# Mutating a nanobody against a DUF4440 domain-containing protein

The target is a DUF4440 domain-containing protein from Bacillaceae. The site spans a helix rich in acidic residues, together with nearby strands and loops.

Target sequence: MEDLSVHLKELEETLLLKRKKDFEQLLADDFLEFGSSGRVFNKQDQLDTFDETGIHQRSWEYVMSDFHMEKLGEGVALVTFRVFDKHNNRHSLRSSIWKLNNGQWQMFFHQGTITNKSPEL

Starting nanobody sequence: QVQLVETGGGSVQAGDSLTLSCAASERIDDFLVMGWYRQVPGKEREPVAALIIRDDSPNYADSVEGRFTISRDNAKNTMYLRMSSLKPEDTAVYYCAAFPLRRRRKRLRYWGQGTQVTVSS

The predicted pose of the binder on its target:
């Protein structure tokens, strides 16, 4: 509890495990995502994705780095980070807004931006 | 009704490359997931590759990992499957599939009619 940054990082890492049950728990009911397609996706769209691919996503293929958290207000935080998809050799920059709902932090908003720039060695 | 038309199938030798195309009657960005399945006579269709539209994330079955690449060209409303290092066990009818947003659809899934890929030893 003293380190909200550690807690939210752990929640983001949990979502990278790509398990439907974690999305059900950790996404706010009014969650929104701006997709790279230019469309808005809601919580149900995220949950439906697990049912439609037919291919088990591999959580061990994702590495988080550059995590930063900033409180925006009481019960509201912004996190930003990089995700490296080792399987597809692909980086993305992520931002999420988390809100405290009835004692539980839930993701309210997410946007990812795909980048072809790698960190320098 | 969404129409999907596969092209690019054919007969090739083991080790060759082949690219399949799936032309869609609607914009690719209007789907939740698009993907490729394949079917060998007497077996169920199995997933090969899927593209999660919201974040342009490709996913692959273990059997094609590292050899196949799914991609799209929005200007042509076309999804691709680039198949390299083909093996005789890749011989199948390949189907394009599209999964609309559930909140906006009459059907859960749309299929093309399939294109045959035959890989000789």
């Amino acid at each position: 509890m003293e380190d909200l940054s550690v807690h939210l990082k752990e929640l983001e890492e949990t979502l990278l495990l790509k398990r439907k049950k974690d999305f059900e728990q950790l996404l706010a009911d009014d969650f929104l995502e701006f997709g790279s397609s230019g469309r808005v996706f809601n919580k149900q769209d995220q949950l439906d994705t697990f049912d439609e691919t037919g291919i088990h996503q591999r959580s061990w293929e994702y590495v988080m780095s550059d995590f930063h958290m900033e409180k925006l207000g009481e019960g509201v935080a912004l996190v930003t980070f990089r995700v490296f998809d080792k399987h597809n050799n692909r980086h993305s920059l992520r931002s999420s807004i988390w809100k405290l709902n009835n004692g539980q932090w839930q993701m309210f908003f997410h946007q990812g931006t795909i980048t072809n720039k790698s960190p320098e060695l | 009704q969404v129409q999907l038309v596969e092209t690019g199938g054919g007969s090739v030798q083991a080790g060759d490359s082949l690219t399949l195309s799936c032309a869609a009657s609607e914009r690719i960005d209007d789907f939740l997931v698009m993907g490729w399945y394949r079917q060998v006579p007497g077996k169920e269709r199995e997933p090969v590759a899927a593209l999660i539209i919201r974040d342009d994330s490709p996913n692959y079955a273990d059997s094609v990992e590292g050899r196949f690449t799914i991609s799209r060209d929005n200007a042509k409303n076309t999804m691709y499957l680039r198949m390299s290092s083909l093996k005789p066990e890749d011989t199948a009818v390949y189907y394009c599939a599209a999964f609309p947003l559930r909140r906006r659809r009459k059907r859960l899934r749309y299929w093309g009619q399939g294109t045959q890929v035959t890989v000789s030893s």

Numbering is sequential along each chain, with no antibody scheme applied. At the start, the nanobody's CDR1 and CDR3 loops meet the target helix around D45, D48 and E52, and a strand carrying R39 and F41. CDR2 reaches target residues including E33, S36, Q46 and R90.

All structures and binding outcomes here are computational estimates, and none has been measured. Each round mutates the baseline, meaning the best design so far, and is compared with it.

Round 1. R54A, in CDR2, is predicted to destabilize the complex greatly. In the baseline, binder R54 forms a salt bridge with target E33, rests against F41 and Q46, and hydrogen-bonds to S36, Q46 and T49, although it also lies near the positive K18. The variant cannot be placed reliably on the target, so its contacts are unknown. A methyl group presumably has neither the reach nor the polarity to maintain this network.

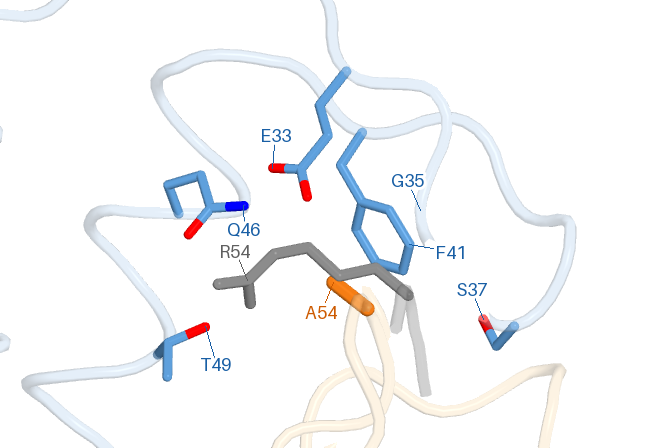
R54A near target E33, F41, Q46 and T49, with the old side chain in gray, the new one in orange and target residues in blue. The close-ups each come from a single predicted structure, whose polar contacts are dashed; the text counts only contacts that most of the models share.

Round 2. L32Y, in CDR1, is far inferior by the score. Binder L32 sits against target F41, D45 and D48, where strand meets helix. No dependable binding arrangement emerges with tyrosine, whose rigid ring and hydroxyl may be too much for this space.

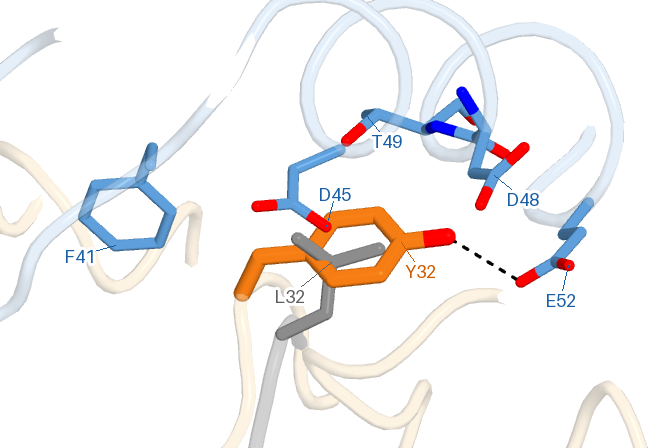
L32Y beside target F41, D45, D48, T49 and E52.

Round 3. The CDR2 pair A50I+R54T is predicted to destabilize the complex. Binder A50 touches target T53, and isoleucine adds bulk there, while threonine at position 54 lacks the charge to pair with target E33. The variant's placement is uncertain. Round 1 makes the missing arginine a plausible cause, but the two mutations cannot be separated.

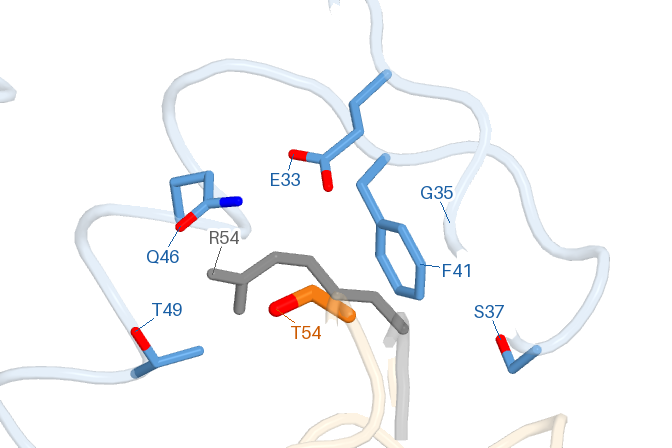
R54T among target E33, S37, F41, Q46 and T49.

Round 4. With L32G, the design is inferior by the score. Glycine removes the side chain that meets target F41, D45 and D48 and makes the backbone more flexible, and the model offers no trustworthy replacement contacts. Read with round 2, this suggests that position 32 suits a medium-sized nonpolar residue.

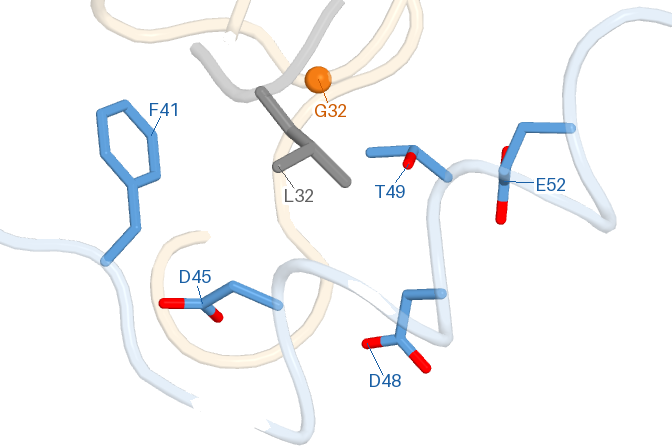
L32G with target F41, D45, D48, T49 and E52.

Round 5. F99Q+R102H, both in CDR3, leaves predicted stability about the same. Binder Q99 lies against target E52, as phenylalanine does, whereas H102 gives up the arginine's salt bridge to target D48 and finds no lasting partner. Elsewhere, binder R107 pairs with target D48 and binder D55 with target K18, while binder E65 loses its hydrogen bond to target H87. These gains and losses may cancel, and the starting design remains the baseline.

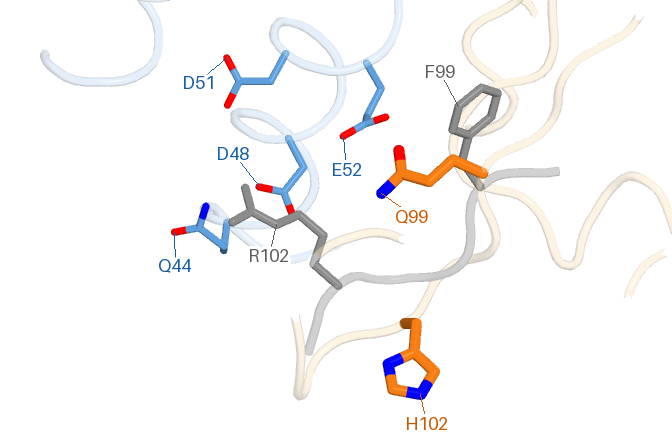
F99Q+R102H near target Q44, D48, D51 and E52.

Round 6. V33Y+D56N is predicted to destabilize the complex severely. In the baseline, V33 of CDR1 touches target E52 and T53, and D56 of CDR2 forms a salt bridge with target R90. Tyrosine could crowd the helix, and asparagine removes the negative charge. With no reliable structure and two simultaneous changes, either or both could be responsible.

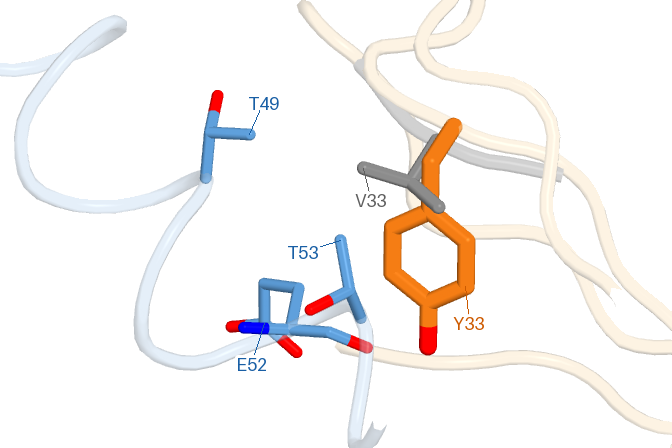
V33Y overlaid on the earlier design's pose, with target T49, E52 and T53.

Round 7. P58V, in CDR2, is roughly level with the baseline by the score. Proline contacts target N88, while valine leans on neighboring H87, and binder D56 gains a backbone hydrogen bond to target N88. This loop seems to accept either small nonpolar side chain. The mutation is not kept.

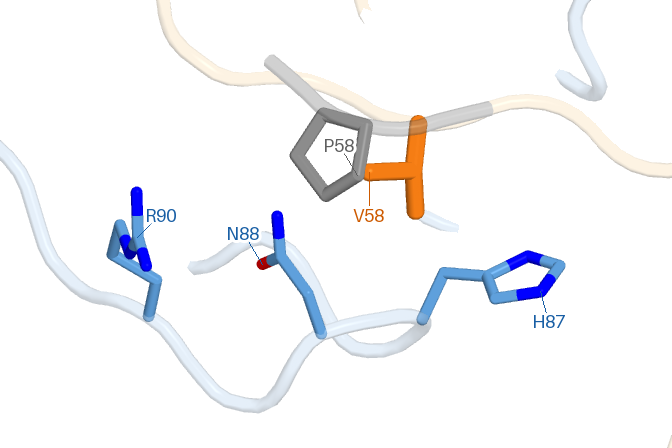
P58V next to target H87, N88 and R90.

Round 8. D29L, in CDR1, is predicted to stabilize the complex and becomes part of the baseline. Aspartate rests on target S37, whereas leucine only grazes S37 and R39. Binder R104 no longer lies near the like-charged target R39, but binder R27 now does, and binder R102 loses its packing against target D48. These contacts do not explain the gain. One possibility is that an aspartate without a charged partner is costly to shield from water.

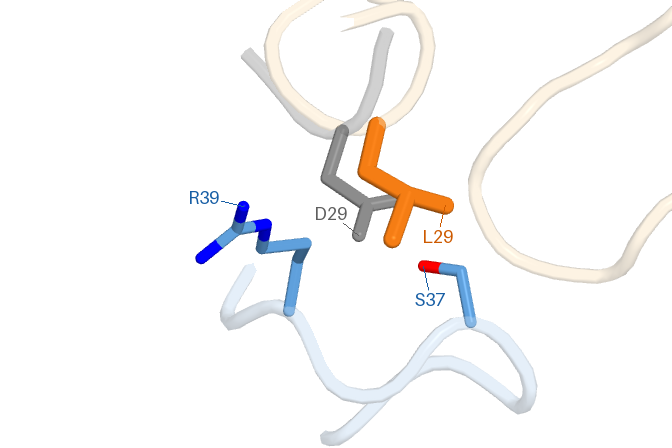
D29L alongside target S37 and R39.

Round 9. V33T makes little difference to the score. In the current baseline, binder V33 touches target T49 and E52; threonine touches T53 instead, and binder Y37 gains a hydrogen bond to that residue's backbone. Threonine has nearly the shape of valine, which may be why its hydroxyl is tolerated. The baseline keeps V33.

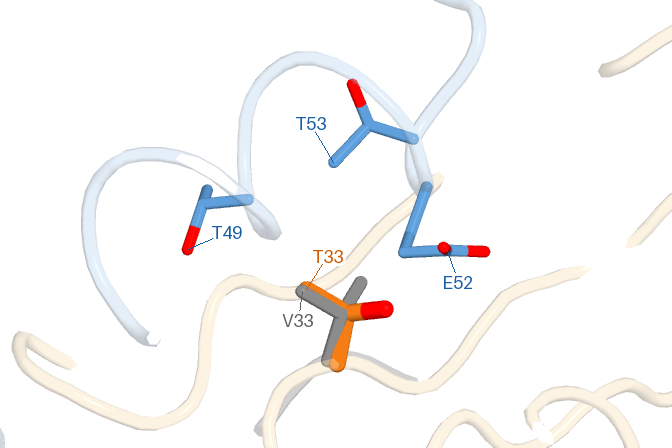
V33T facing target T49, E52 and T53.

Round 10. For R54Y, the prediction is a large destabilization. The baseline arginine pairs with target E33, lies against F41, hydrogen-bonds to Q46 and makes backbone hydrogen bonds with S36 and S37. The tyrosine variant has no convincing placement. Since tyrosine is large and can donate a hydrogen bond, the loss suggests that arginine's charge or flexible reach matters.

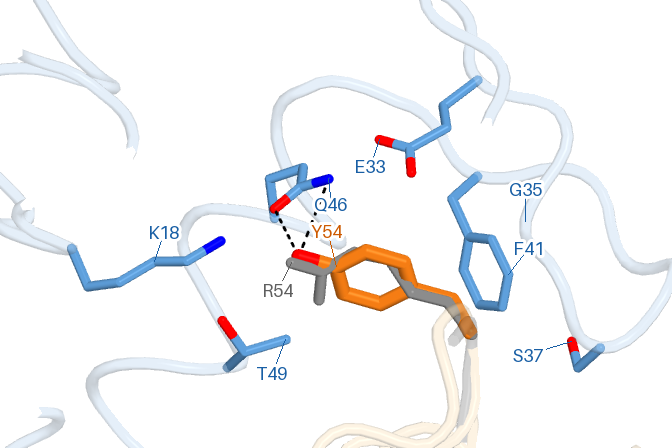
R54Y among target K18, E33, S37, F41 and Q46.

Round 11. F99V is superior by the score and is carried forward with D29L. Valine contacts target E52 just as phenylalanine does, and binder N59 picks up a contact with target I55. As round 5 also suggests, the aromatic ring appears dispensable. A compact, branched residue may seat CDR3 better, though the contacts alone do not establish this.

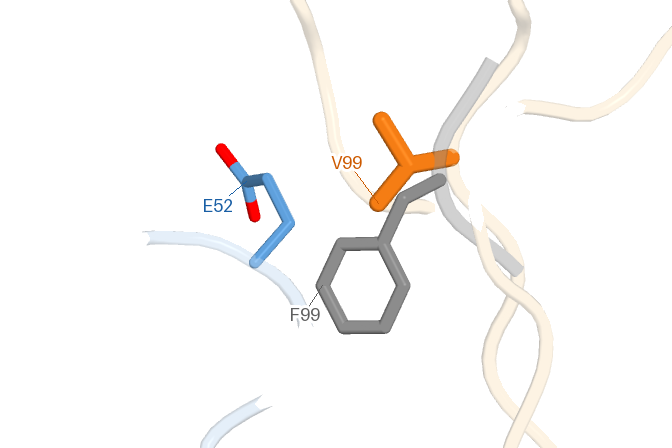
F99V beside target E52.

Round 12. D56K is predicted to destabilize the complex strongly. In this baseline, binder D56 makes a backbone hydrogen bond to target R90, its salt-bridge partner in the starting design. The variant's contacts cannot be assigned with confidence, but repulsion between lysine and that arginine is a likely explanation.

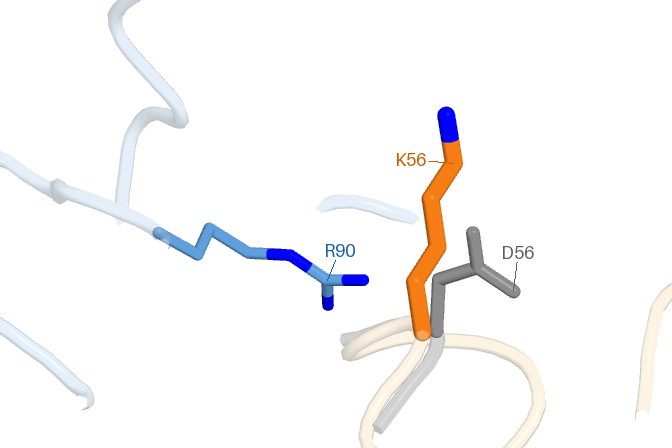
D56K overlaid on the earlier design's pose, with target R90.

Round 13. By the score, D30A+R54T is far inferior. In CDR1, binder A30 only brushes target R39, where aspartate makes a salt bridge. Binder T54 keeps the backbone hydrogen bond with target S36 and the contact with F41, but loses the links to E33, S37 and Q46. Losing two salt bridges probably outweighs a new contact between binder L32 and target T49, although each mutation's share is unknown.

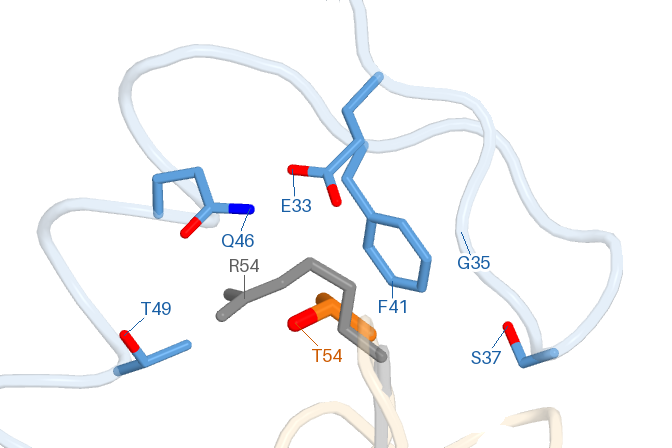
R54T with target E33, G35, S37, F41, Q46 and T49.

Round 14. L29I+L32I is predicted to stabilize the complex, and both mutations join the baseline. Binder L29 touches only target S37, while I29 also lies against R39 and makes a backbone hydrogen bond to it. Binder I32 keeps target F41 and D48 but lets go of D45, and binder R54 gains a backbone hydrogen bond to target S36. Isoleucine is the size of leucine but branches nearer the backbone, which may help CDR1 fit the strand. The credit belongs to the pair, since neither is tested alone.

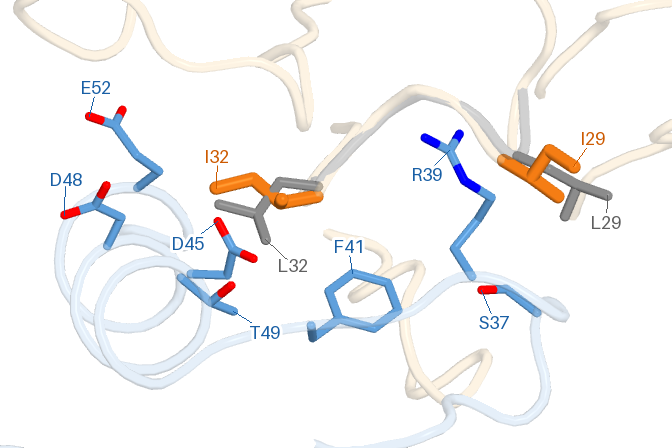
L29I+L32I near target S37, R39, F41, D45 and D48.

Round 15. P100L, in CDR3, gives a design that is much inferior by the score. Binder P100 has no persistent target contact, and the variant has no reliable placement, so contacts do not explain the result. Proline restricts the backbone and may hold the loop in a shape that presents its neighbors to the helix.

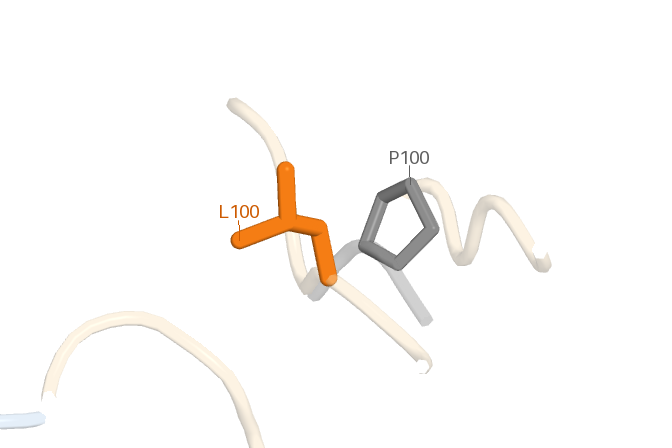
P100L, with no target residue close enough to be drawn.

Round 16. D30L is predicted to destabilize the complex greatly. The salt bridge from binder D30 to target R39 gives way to a glancing contact. Binder I29 also loses target S37, and binder R107 loses its salt bridge to target D45 and its packing on D48. New salt bridges from binder R102 and R103 to target D45 and E52, respectively, apparently do not compensate. The same substitution helps at position 29, probably because that aspartate has no salt bridge to lose.

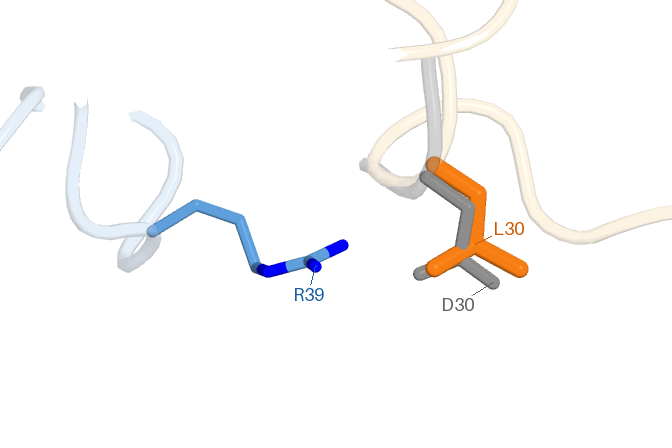
D30L next to target R39.

The best design is the baseline from round 14. It differs from the start by D29I+L32I+F99V and is far superior to it by the score.

Final nanobody sequence: QVQLVETGGGSVQAGDSLTLSCAASERIIDFIVMGWYRQVPGKEREPVAALIIRDDSPNYADSVEGRFTISRDNAKNTMYLRMSSLKPEDTAVYYCAAVPLRRRRKRLRYWGQGTQVTVSS

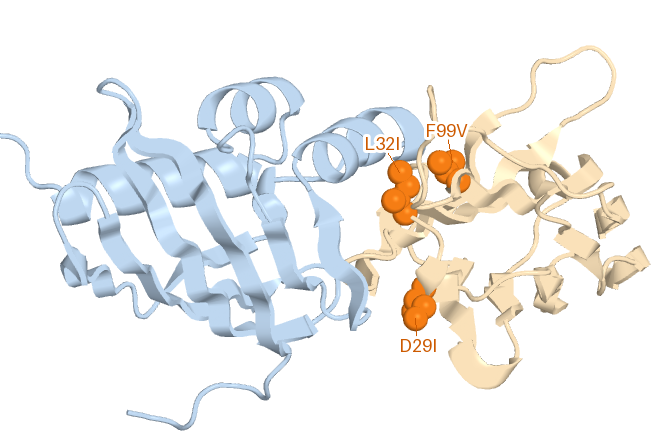
The whole final complex, with the target in pale blue, the binder in pale orange and the side chains changed by D29I+L32I+F99V as orange spheres.

The predictions favor a binder that matches this target's charges one by one. Binder R54 pairs with target E33 amid several hydrogen bonds, binder D30 with target R39, and binder D56 with target R90. Every variant that replaces one of these three fares worse. In the final model, binder R103, R107 and R109 also pair with the helix's acidic residues, though no round tests them.

Around these charges, the predictions favor modest, branched nonpolar side chains: isoleucines at binder positions 29 and 32, taken together, against target S37, R39, F41 and D48, and valine at 99 against target E52. Position 33 accepts valine or threonine, and 58 accepts proline or valine. The predictions disfavor removing or reversing the three key charges, placing tyrosine or glycine at 32, and exchanging P100 for leucine, even though that proline makes no steady contact with the target.